# Changing an antibody Fv against a pyridoxamine kinase domain protein

The target is a pyridoxamine kinase/phosphomethylpyrimidine kinase domain-containing protein from leotiomyceta.

Target sequence, possibly a single domain: MDSRRILVIAGSDSSGGAGLEADQKVIAAHGCYAMTATTALTAQNTLGVYGIHAIPPQFLKQQIDACFDDIGVDVVKTGESWQRCVPKQRTFAN

Starting heavy (HC) and light (LC) chains, each numbered sequentially: VH: QVQLQQSGPRLVRPSQTLSLTCAISGDSVSTDGIGWSWIRQSPSRGLEWLGRTLLVPIFLDDYAVSVKSRITVNPDTSRNQFTLQLNSVTPEDTALYYCARALYPENSVSEYLDYWGQGTLVTVSS VL: QSALTQPASVSGSPGQSITISCTGTSSDVGRYVGFSWYQQHPDKAPKVLLYEDSERPSGVSSRFSGSKSGNTASLTISGLQAEDQADYHCSSVLGDDEVVFGGGTKLTVL

Here is the predicted structure of the unmutated complex.
Amino acid sequence: MDSRRILVIAGSDSSGGAGLEADQKVIAAHGCYAMTATTALTAQNTLGVYGIHAIPPQFLKQQIDACFDDIGVDVVKTGESWQRCVPKQRTFAN
Amino acid sequence: QVQLQQSGPRLVRPSQTLSLTCAISGDSVSTDGIGWSWIRQSPSRGLEWLGRTLLVPIFLDDYAVSVKSRITVNPDTSRNQFTLQLNSVTPEDTALYYCARALYPENSVSEYLDYWGQGTLVTVSS
Amino acid sequence: QSALTQPASVSGSPGQSITISCTGTSSDVGRYVGFSWYQQHPDKAPKVLLYEDSERPSGVSSRFSGSKSGNTASLTISGLQAEDQADYHCSSVLGDDEVVFGGGTKLTVL
Repeated sequence: MDSRRILVIAGSDSSGGAGLEADQKVIAAHGCYAMTATTALTAQNTLGVYGIHAIPPQFLKQQIDACFDDIGVDVVKTGESWQRCVPKQRTFAN
Repeated sequence: QVQLQQSGPRLVRPSQTLSLTCAISGDSVSTDGIGWSWIRQSPSRGLEWLGRTLLVPIFLDDYAVSVKSRITVNPDTSRNQFTLQLNSVTPEDTALYYCARALYPENSVSEYLDYWGQGTLVTVSS
Repeated sequence: QSALTQPASVSGSPGQSITISCTGTSSDVGRYVGFSWYQQHPDKAPKVLLYEDSERPSGVSSRFSGSKSGNTASLTISGLQAEDQADYHCSSVLGDDEVVFGGGTKLTVL
């Protein structure tokens, strides 16, 4: 199966019902390869949110760069937006 | 020295789109880890953050819940500027609009706004 | 109606110290994310005084200091001067992605 490489940029939902967890399930069900960049960690269940640890932009960047620099990314999903990626051109100083 | 220079109309009719531009000098809209924000101020609501675009290393946008369905913040790398579009305006959108640069301290999720534009008073009325 | 509450006004005499508070409307608003403070003179854009509760950008006088306890941030202005007469706004983040401002505090120097 040809697997498109999809990077999901979203918050984690410890209940599994939304966020990164839900998006990964949908992507895998369509036969695609999911990667994630976490914007926040939440401690939540179906009754509420009990804690949030937001991720600094510098660390979010590191997560995104790691995916682009090795595996590569065909599509980025942010919320409901899906964007096709143009591969980064290799430079001499690489 | 970073400067933010605003431009755009001062009068907009209800139901139209409010469009404002913020031109950047002394910095680049394409700087990794730097955000570019819009804020408005009115006597009844005070300062109200509207949204921000942030390069990491793609542009990621966050918007205030109150305007999320109507707002877009667009970076323009070729002109070194960013724009606000607010659709379907009503008289309640009458305010003094500011653009600002958003910085994030190392290991922090809190942004702070260190350079602001001069402000544009926008009136929404017939 | 803001998620951050500030007193509407405070006053002080030259040379005194004054403190302006800013409290999240629920116990978790402002508790885990730093606060910023802005000074605004009439007809001027806000100017950042503090970020991350207590950090001063370059060029901001050490007369401005800040602290946080729980979800309440405090801005202290020592050695009050006439030019400190302005509006002061606190700011923080609601949830993980929405910036909010307090209602503002007018400081009068007597």

All structures and binding effects here come from computation rather than measurement.

## Design 1: HC isoleucine 58 to leucine

This change underperforms the starting design, our first incumbent, in silico. HC Ile58, in CDR-H2, rests against target Val76, while the leucine variant has no reliable pose. Leucine is similarly hydrophobic but branches farther from the backbone, so shape may matter here.

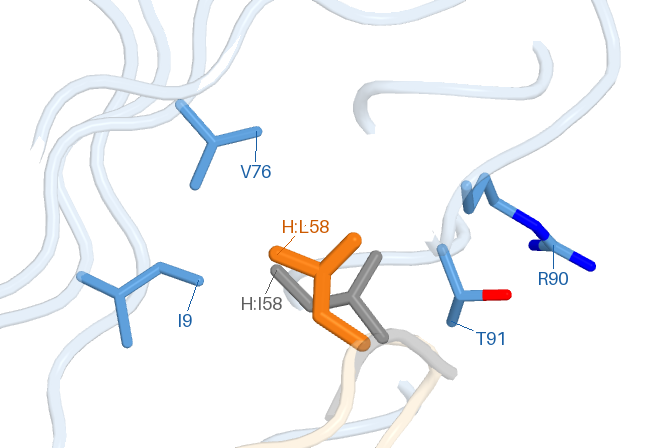
HC isoleucine 58 (old side chain, gray) to leucine (new, orange), with target Ile9, Val76, Arg90 and Thr91 in blue. Here and below, any dashes link polar atoms that lie close in one sampled model; only those that persist from model to model count as bonds in the text.

## Design 2: HC valine 56 to tyrosine

Tyrosine underperforms by a wide margin in silico. HC Val56, also in CDR-H2, lies against Pro57 and Lys61 on a target helix. The variant cannot be placed with confidence, perhaps because the ring needs more room than valine leaves.

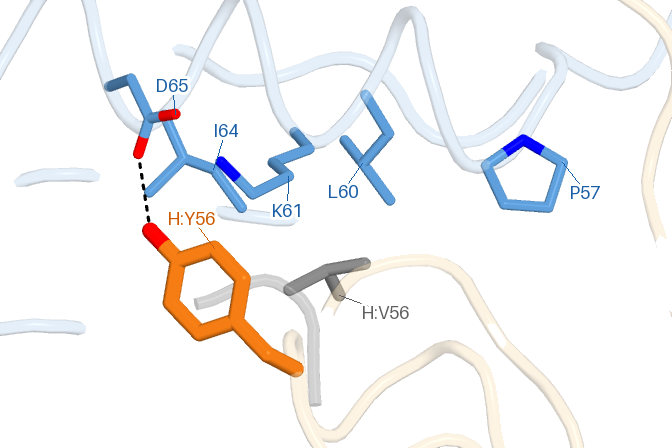
HC valine 56 to tyrosine, beside target Pro57, Lys61 and Ile64.

## Design 3: HC leucine 60 to tryptophan

In silico, this design greatly underperforms the incumbent. HC Leu60 makes a hydrophobic contact from CDR-H2 to Ile9 on a target strand. No dependable pose emerges with tryptophan, whose bulky indole plausibly crowds that spot.

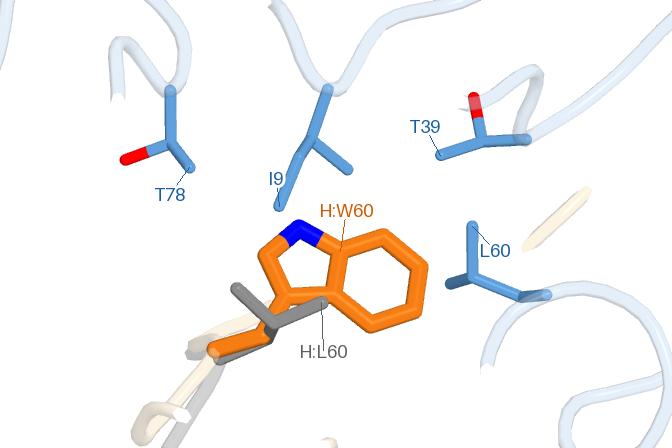
HC leucine 60 to tryptophan, near target Ile9, Thr39 and Thr78.

## Design 4: HC glutamate 106 to leucine

Leucine roughly ties with the incumbent in silico and is not kept. HC Glu106, in CDR-H3, only grazes target Gln58, whereas leucine packs against it. Closer contact with this polar residue apparently earns little.

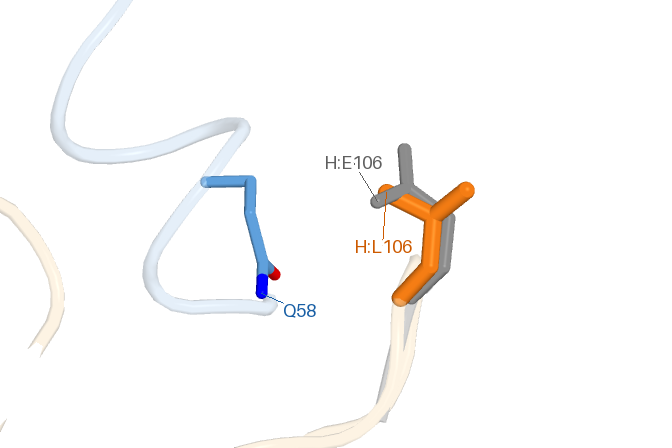
HC glutamate 106 to leucine, with target Gln58.

## Design 5: HC glutamate 106 to glutamine

The computed result is about level, so glutamate stays. Glutamine removes the charge and brushes target Gln58 just as lightly. Elsewhere, LC Tyr32 in CDR-L1 gains packing against target Gly51 and Ile52, without any evident benefit.

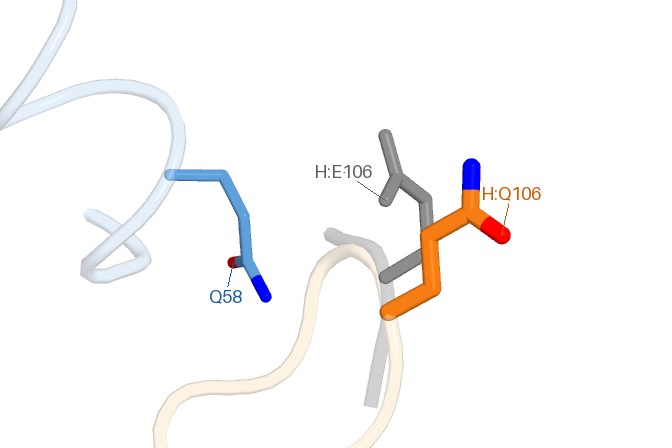
HC glutamate 106 to glutamine, with target Gln58.

## Design 6: HC isoleucine 58 to tryptophan

This change underperforms heavily in silico. Isoleucine's contact with target Val76 gives way to an uncertain pose. Tryptophan costs more than leucine did, suggesting that extra bulk compounds a poor match in shape.

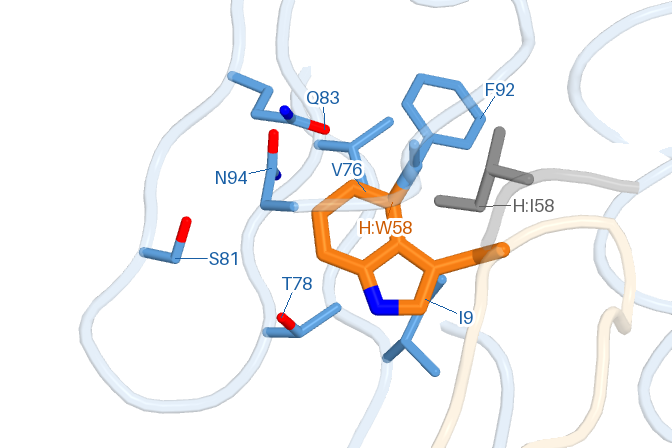
HC isoleucine 58 to tryptophan, among target Ile9, Val76, Thr78 and Phe92.

## Design 7: HC valine 56 to glutamine

Glutamine greatly underperforms valine in silico. Valine packs against target Pro57 and Lys61, but the variant yields no trustworthy pose. A longer, polar side chain may be a poor partner for proline's ring and lysine's hydrocarbon stem. Together with tyrosine, it points to a preference for something compact and nonpolar.

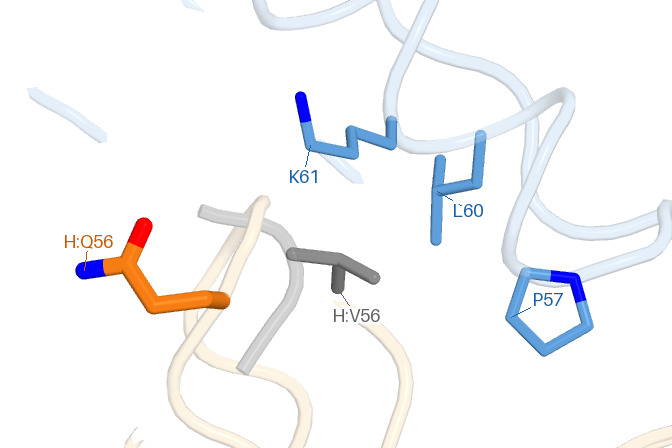
HC valine 56 to glutamine, laid onto the earlier design's pose, with target Pro57, Leu60 and Lys61.

## Design 8: HC aspartate 32 to tryptophan

The incumbent outperforms this design in silico. HC Asp32, in CDR-H1, both packs against target Lys61 and forms a salt bridge with it. The variant's placement is unresolved, but tryptophan cannot supply a matching charge, which may explain the loss.

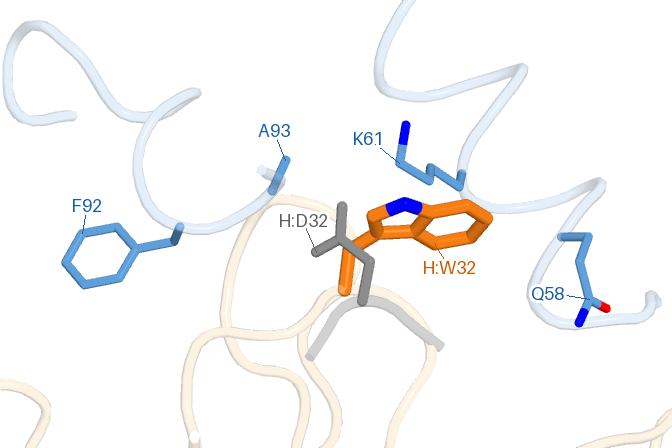
HC aspartate 32 to tryptophan, near target Gln58, Lys61 and Phe92.

## Design 9: HC aspartate 32 to leucine

With leucine, the design underperforms severely in silico. Aspartate's pairing with target Lys61 is no longer possible, and no reliable pose is found. Leucine is much nearer aspartate's size than tryptophan is, so lost charge looks a likelier cause than bulk.

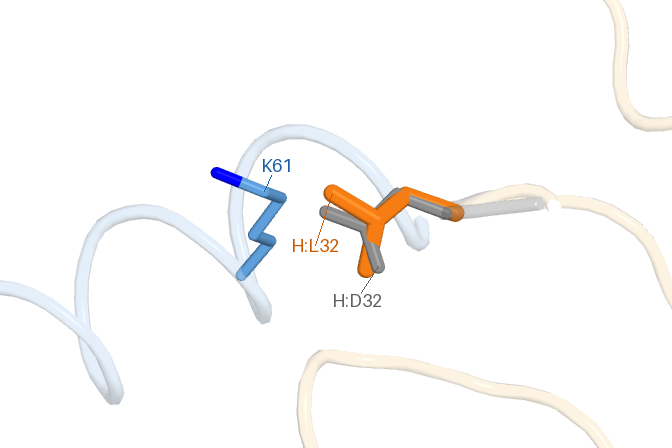
HC aspartate 32 to leucine, with target Lys61.

## Design 10: HC proline 105 to glycine

Glycine makes little difference in silico, and the incumbent stands. HC Pro105, in CDR-H3, skims target Gln58, while glycine has no consistent target contact. Proline's ring seems to contribute little here.

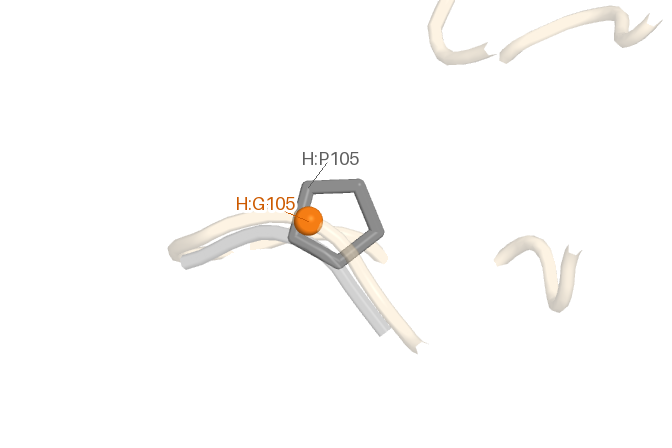
HC proline 105 to glycine, with no target residue close enough to draw.

## Design 11: LC aspartate 96 to alanine

Alanine outperforms aspartate in silico, and this design becomes the incumbent. LC Asp96, in CDR-L3, packs against target Ala40 and Ala54, whereas alanine only brushes these and target Ile52. Meanwhile, in CDR-L1, LC Arg31 gains a hydrogen bond to the backbone of target Tyr50, and LC Tyr32 settles against target Gly51 and Ile52.

Holding a carboxylate against nonpolar residues is costly, so removing it may help the light chain seat itself. The LC Tyr32 contacts alone are an unlikely explanation, since they also appear in design 5.

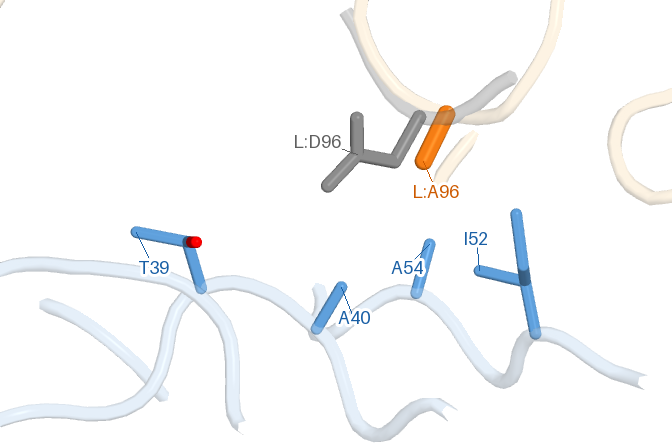
LC aspartate 96 to alanine, near target Thr39, Ala40, Ile52 and Ala54.

## Design 12: HC isoleucine 58 to leucine

Made alongside LC Ala96, this change underperforms by a large margin in silico. In the incumbent, HC Ile58 now reaches target Ile9, Val76 and Phe92. Leucine retains only Val76, and LC Arg31 loses its hydrogen bond to target Tyr50. Isoleucine's branching appears to suit this hydrophobic patch and may help position the whole Fv.

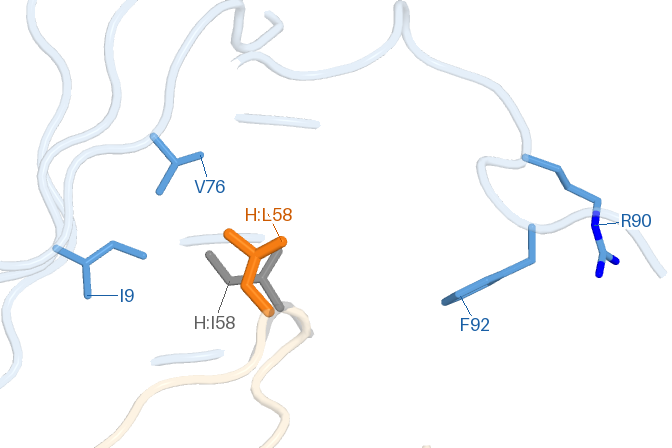
HC isoleucine 58 to leucine, among target Ile9, Val76, Arg90 and Phe92.

## Design 13: HC proline 57 to glycine

This design outperforms the incumbent in silico, so HC Gly57 is carried forward with LC Ala96. The CDR-H2 proline packs against target Ile64, while glycine only grazes target Lys61, Asp65 and Arg90. Its neighbor, HC Ile58, gains packing against target Phe68 and Arg90. Removing proline's ring and backbone constraint may let that isoleucine sit more snugly.

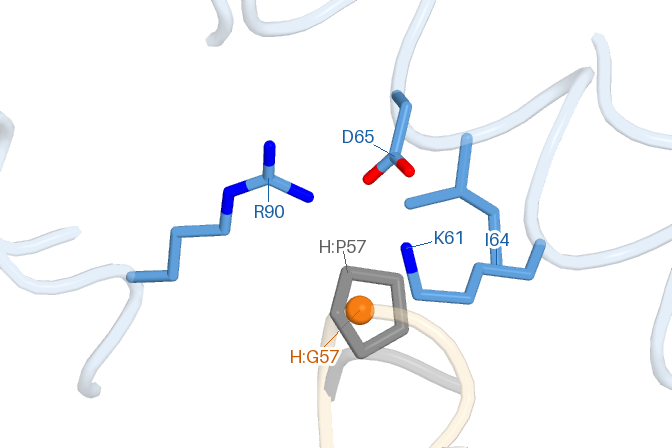
HC proline 57 to glycine, near target Lys61, Ile64, Asp65 and Arg90.

## Design 14: HC aspartate 32 to glutamate

Glutamate performs about on par in silico and is not adopted. It still packs against target Lys61, though without the salt bridge, and HC Ile58 loses contact with target Phe92. A negative charge near the lysine may therefore matter more than an exact bridge geometry.

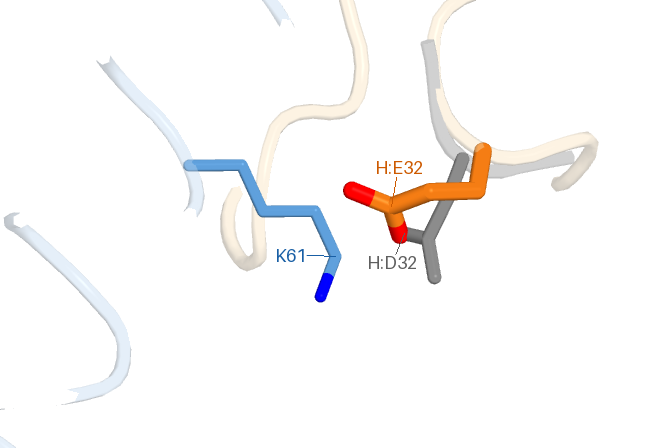
HC aspartate 32 to glutamate, with target Lys61.

## Design 15: HC glycine 57 to tyrosine

The incumbent far outperforms this design in silico. Glycine sits lightly beside target Lys61, Asp65 and Arg90, while tyrosine leaves the pose in doubt. With glycine ahead of both proline and tyrosine, the position seems to reward small size or backbone freedom.

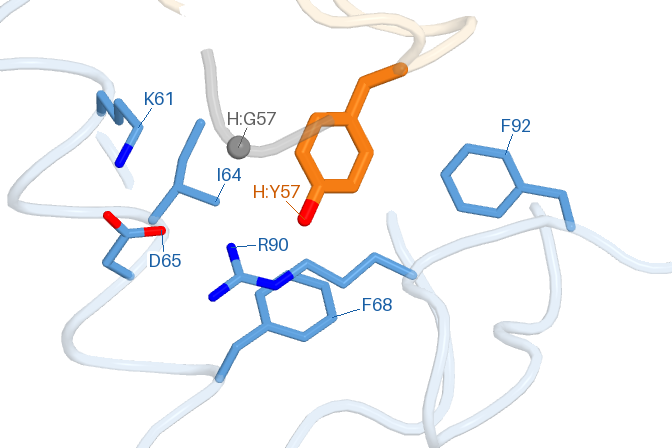
HC glycine 57 to tyrosine, laid onto the earlier design's pose, near target Lys61, Ile64, Asp65, Phe68 and Arg90.

## Design 16: HC glutamate 106 to threonine

The outcome in silico is essentially unchanged, and glutamate remains. Both side chains make only glancing contact with target Gln58. HC Ile58 loses its packing against target Phe92, which again appears dispensable by itself.

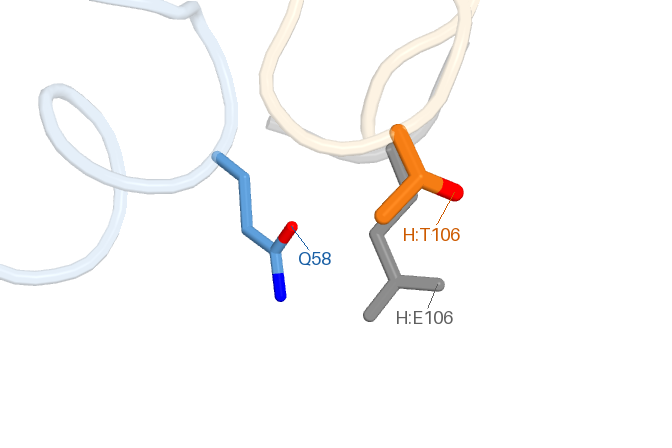
HC glutamate 106 to threonine, with target Gln58.

## Design 17: HC aspartate 32 to isoleucine

Isoleucine underperforms sharply in silico. It keeps the packing against target Lys61 but cannot form the salt bridge. HC Val56 gains contact with target Ile64, and HC Leu60 with target Thr78, while HC Ile58 loses target Phe68 and Phe92. The new packing apparently cannot offset those losses and the missing charge.

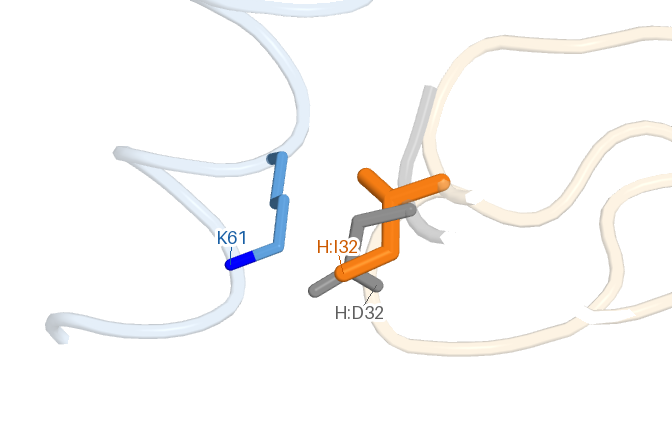
HC aspartate 32 to isoleucine, with target Lys61.

## The final design

Design 13 is the best overall, combining LC aspartate 96 to alanine with HC proline 57 to glycine. It far outperforms the starting design in silico, though confidence in its predicted interface is only moderate.

Final sequence: VH: QVQLQQSGPRLVRPSQTLSLTCAISGDSVSTDGIGWSWIRQSPSRGLEWLGRTLLVGIFLDDYAVSVKSRITVNPDTSRNQFTLQLNSVTPEDTALYYCARALYPENSVSEYLDYWGQGTLVTVSS VL: QSALTQPASVSGSPGQSITISCTGTSSDVGRYVGFSWYQQHPDKAPKVLLYEDSERPSGVSSRFSGSKSGNTASLTISGLQAEDQADYHCSSVLGADEVVFGGGTKLTVL

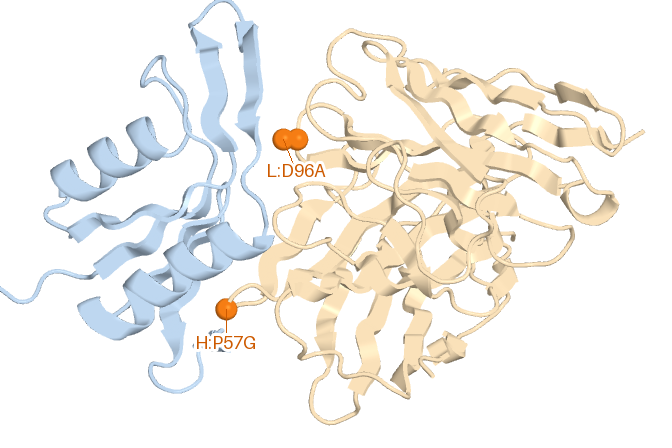
The final complex, with the target pale blue, the binder pale orange, and the changed residues HC Gly57 and LC Ala96 as orange spheres.

## What this target wants from a binder

The predictions favor isoleucine at HC 58, packed against target Ile9, Phe68, Val76, Arg90 and Phe92, with glycine beside it at HC 57. They also favor compact, nonpolar HC Val56 against target Pro57 and Lys61, HC Leu60 against target Ile9, and an acidic residue at HC 32 near target Lys61. Small, neutral alanine is preferred to aspartate at LC 96, with LC Arg31 and Tyr32 engaging the target strand from Tyr50 to Ile52.

HC Leu54 and Tyr104 also pack against target Pro57, and HC Val109 against target Ala54, Ile55 and Pro56, but alternatives there are untested. HC 105 and 106 tolerate the changes tried without gaining from them.

The predictions argue against uncharged hydrophobic residues at HC 32, glutamine at HC 56, large aromatics at HC 56, 57, 58 or 60, and even the seemingly conservative leucine at HC 58.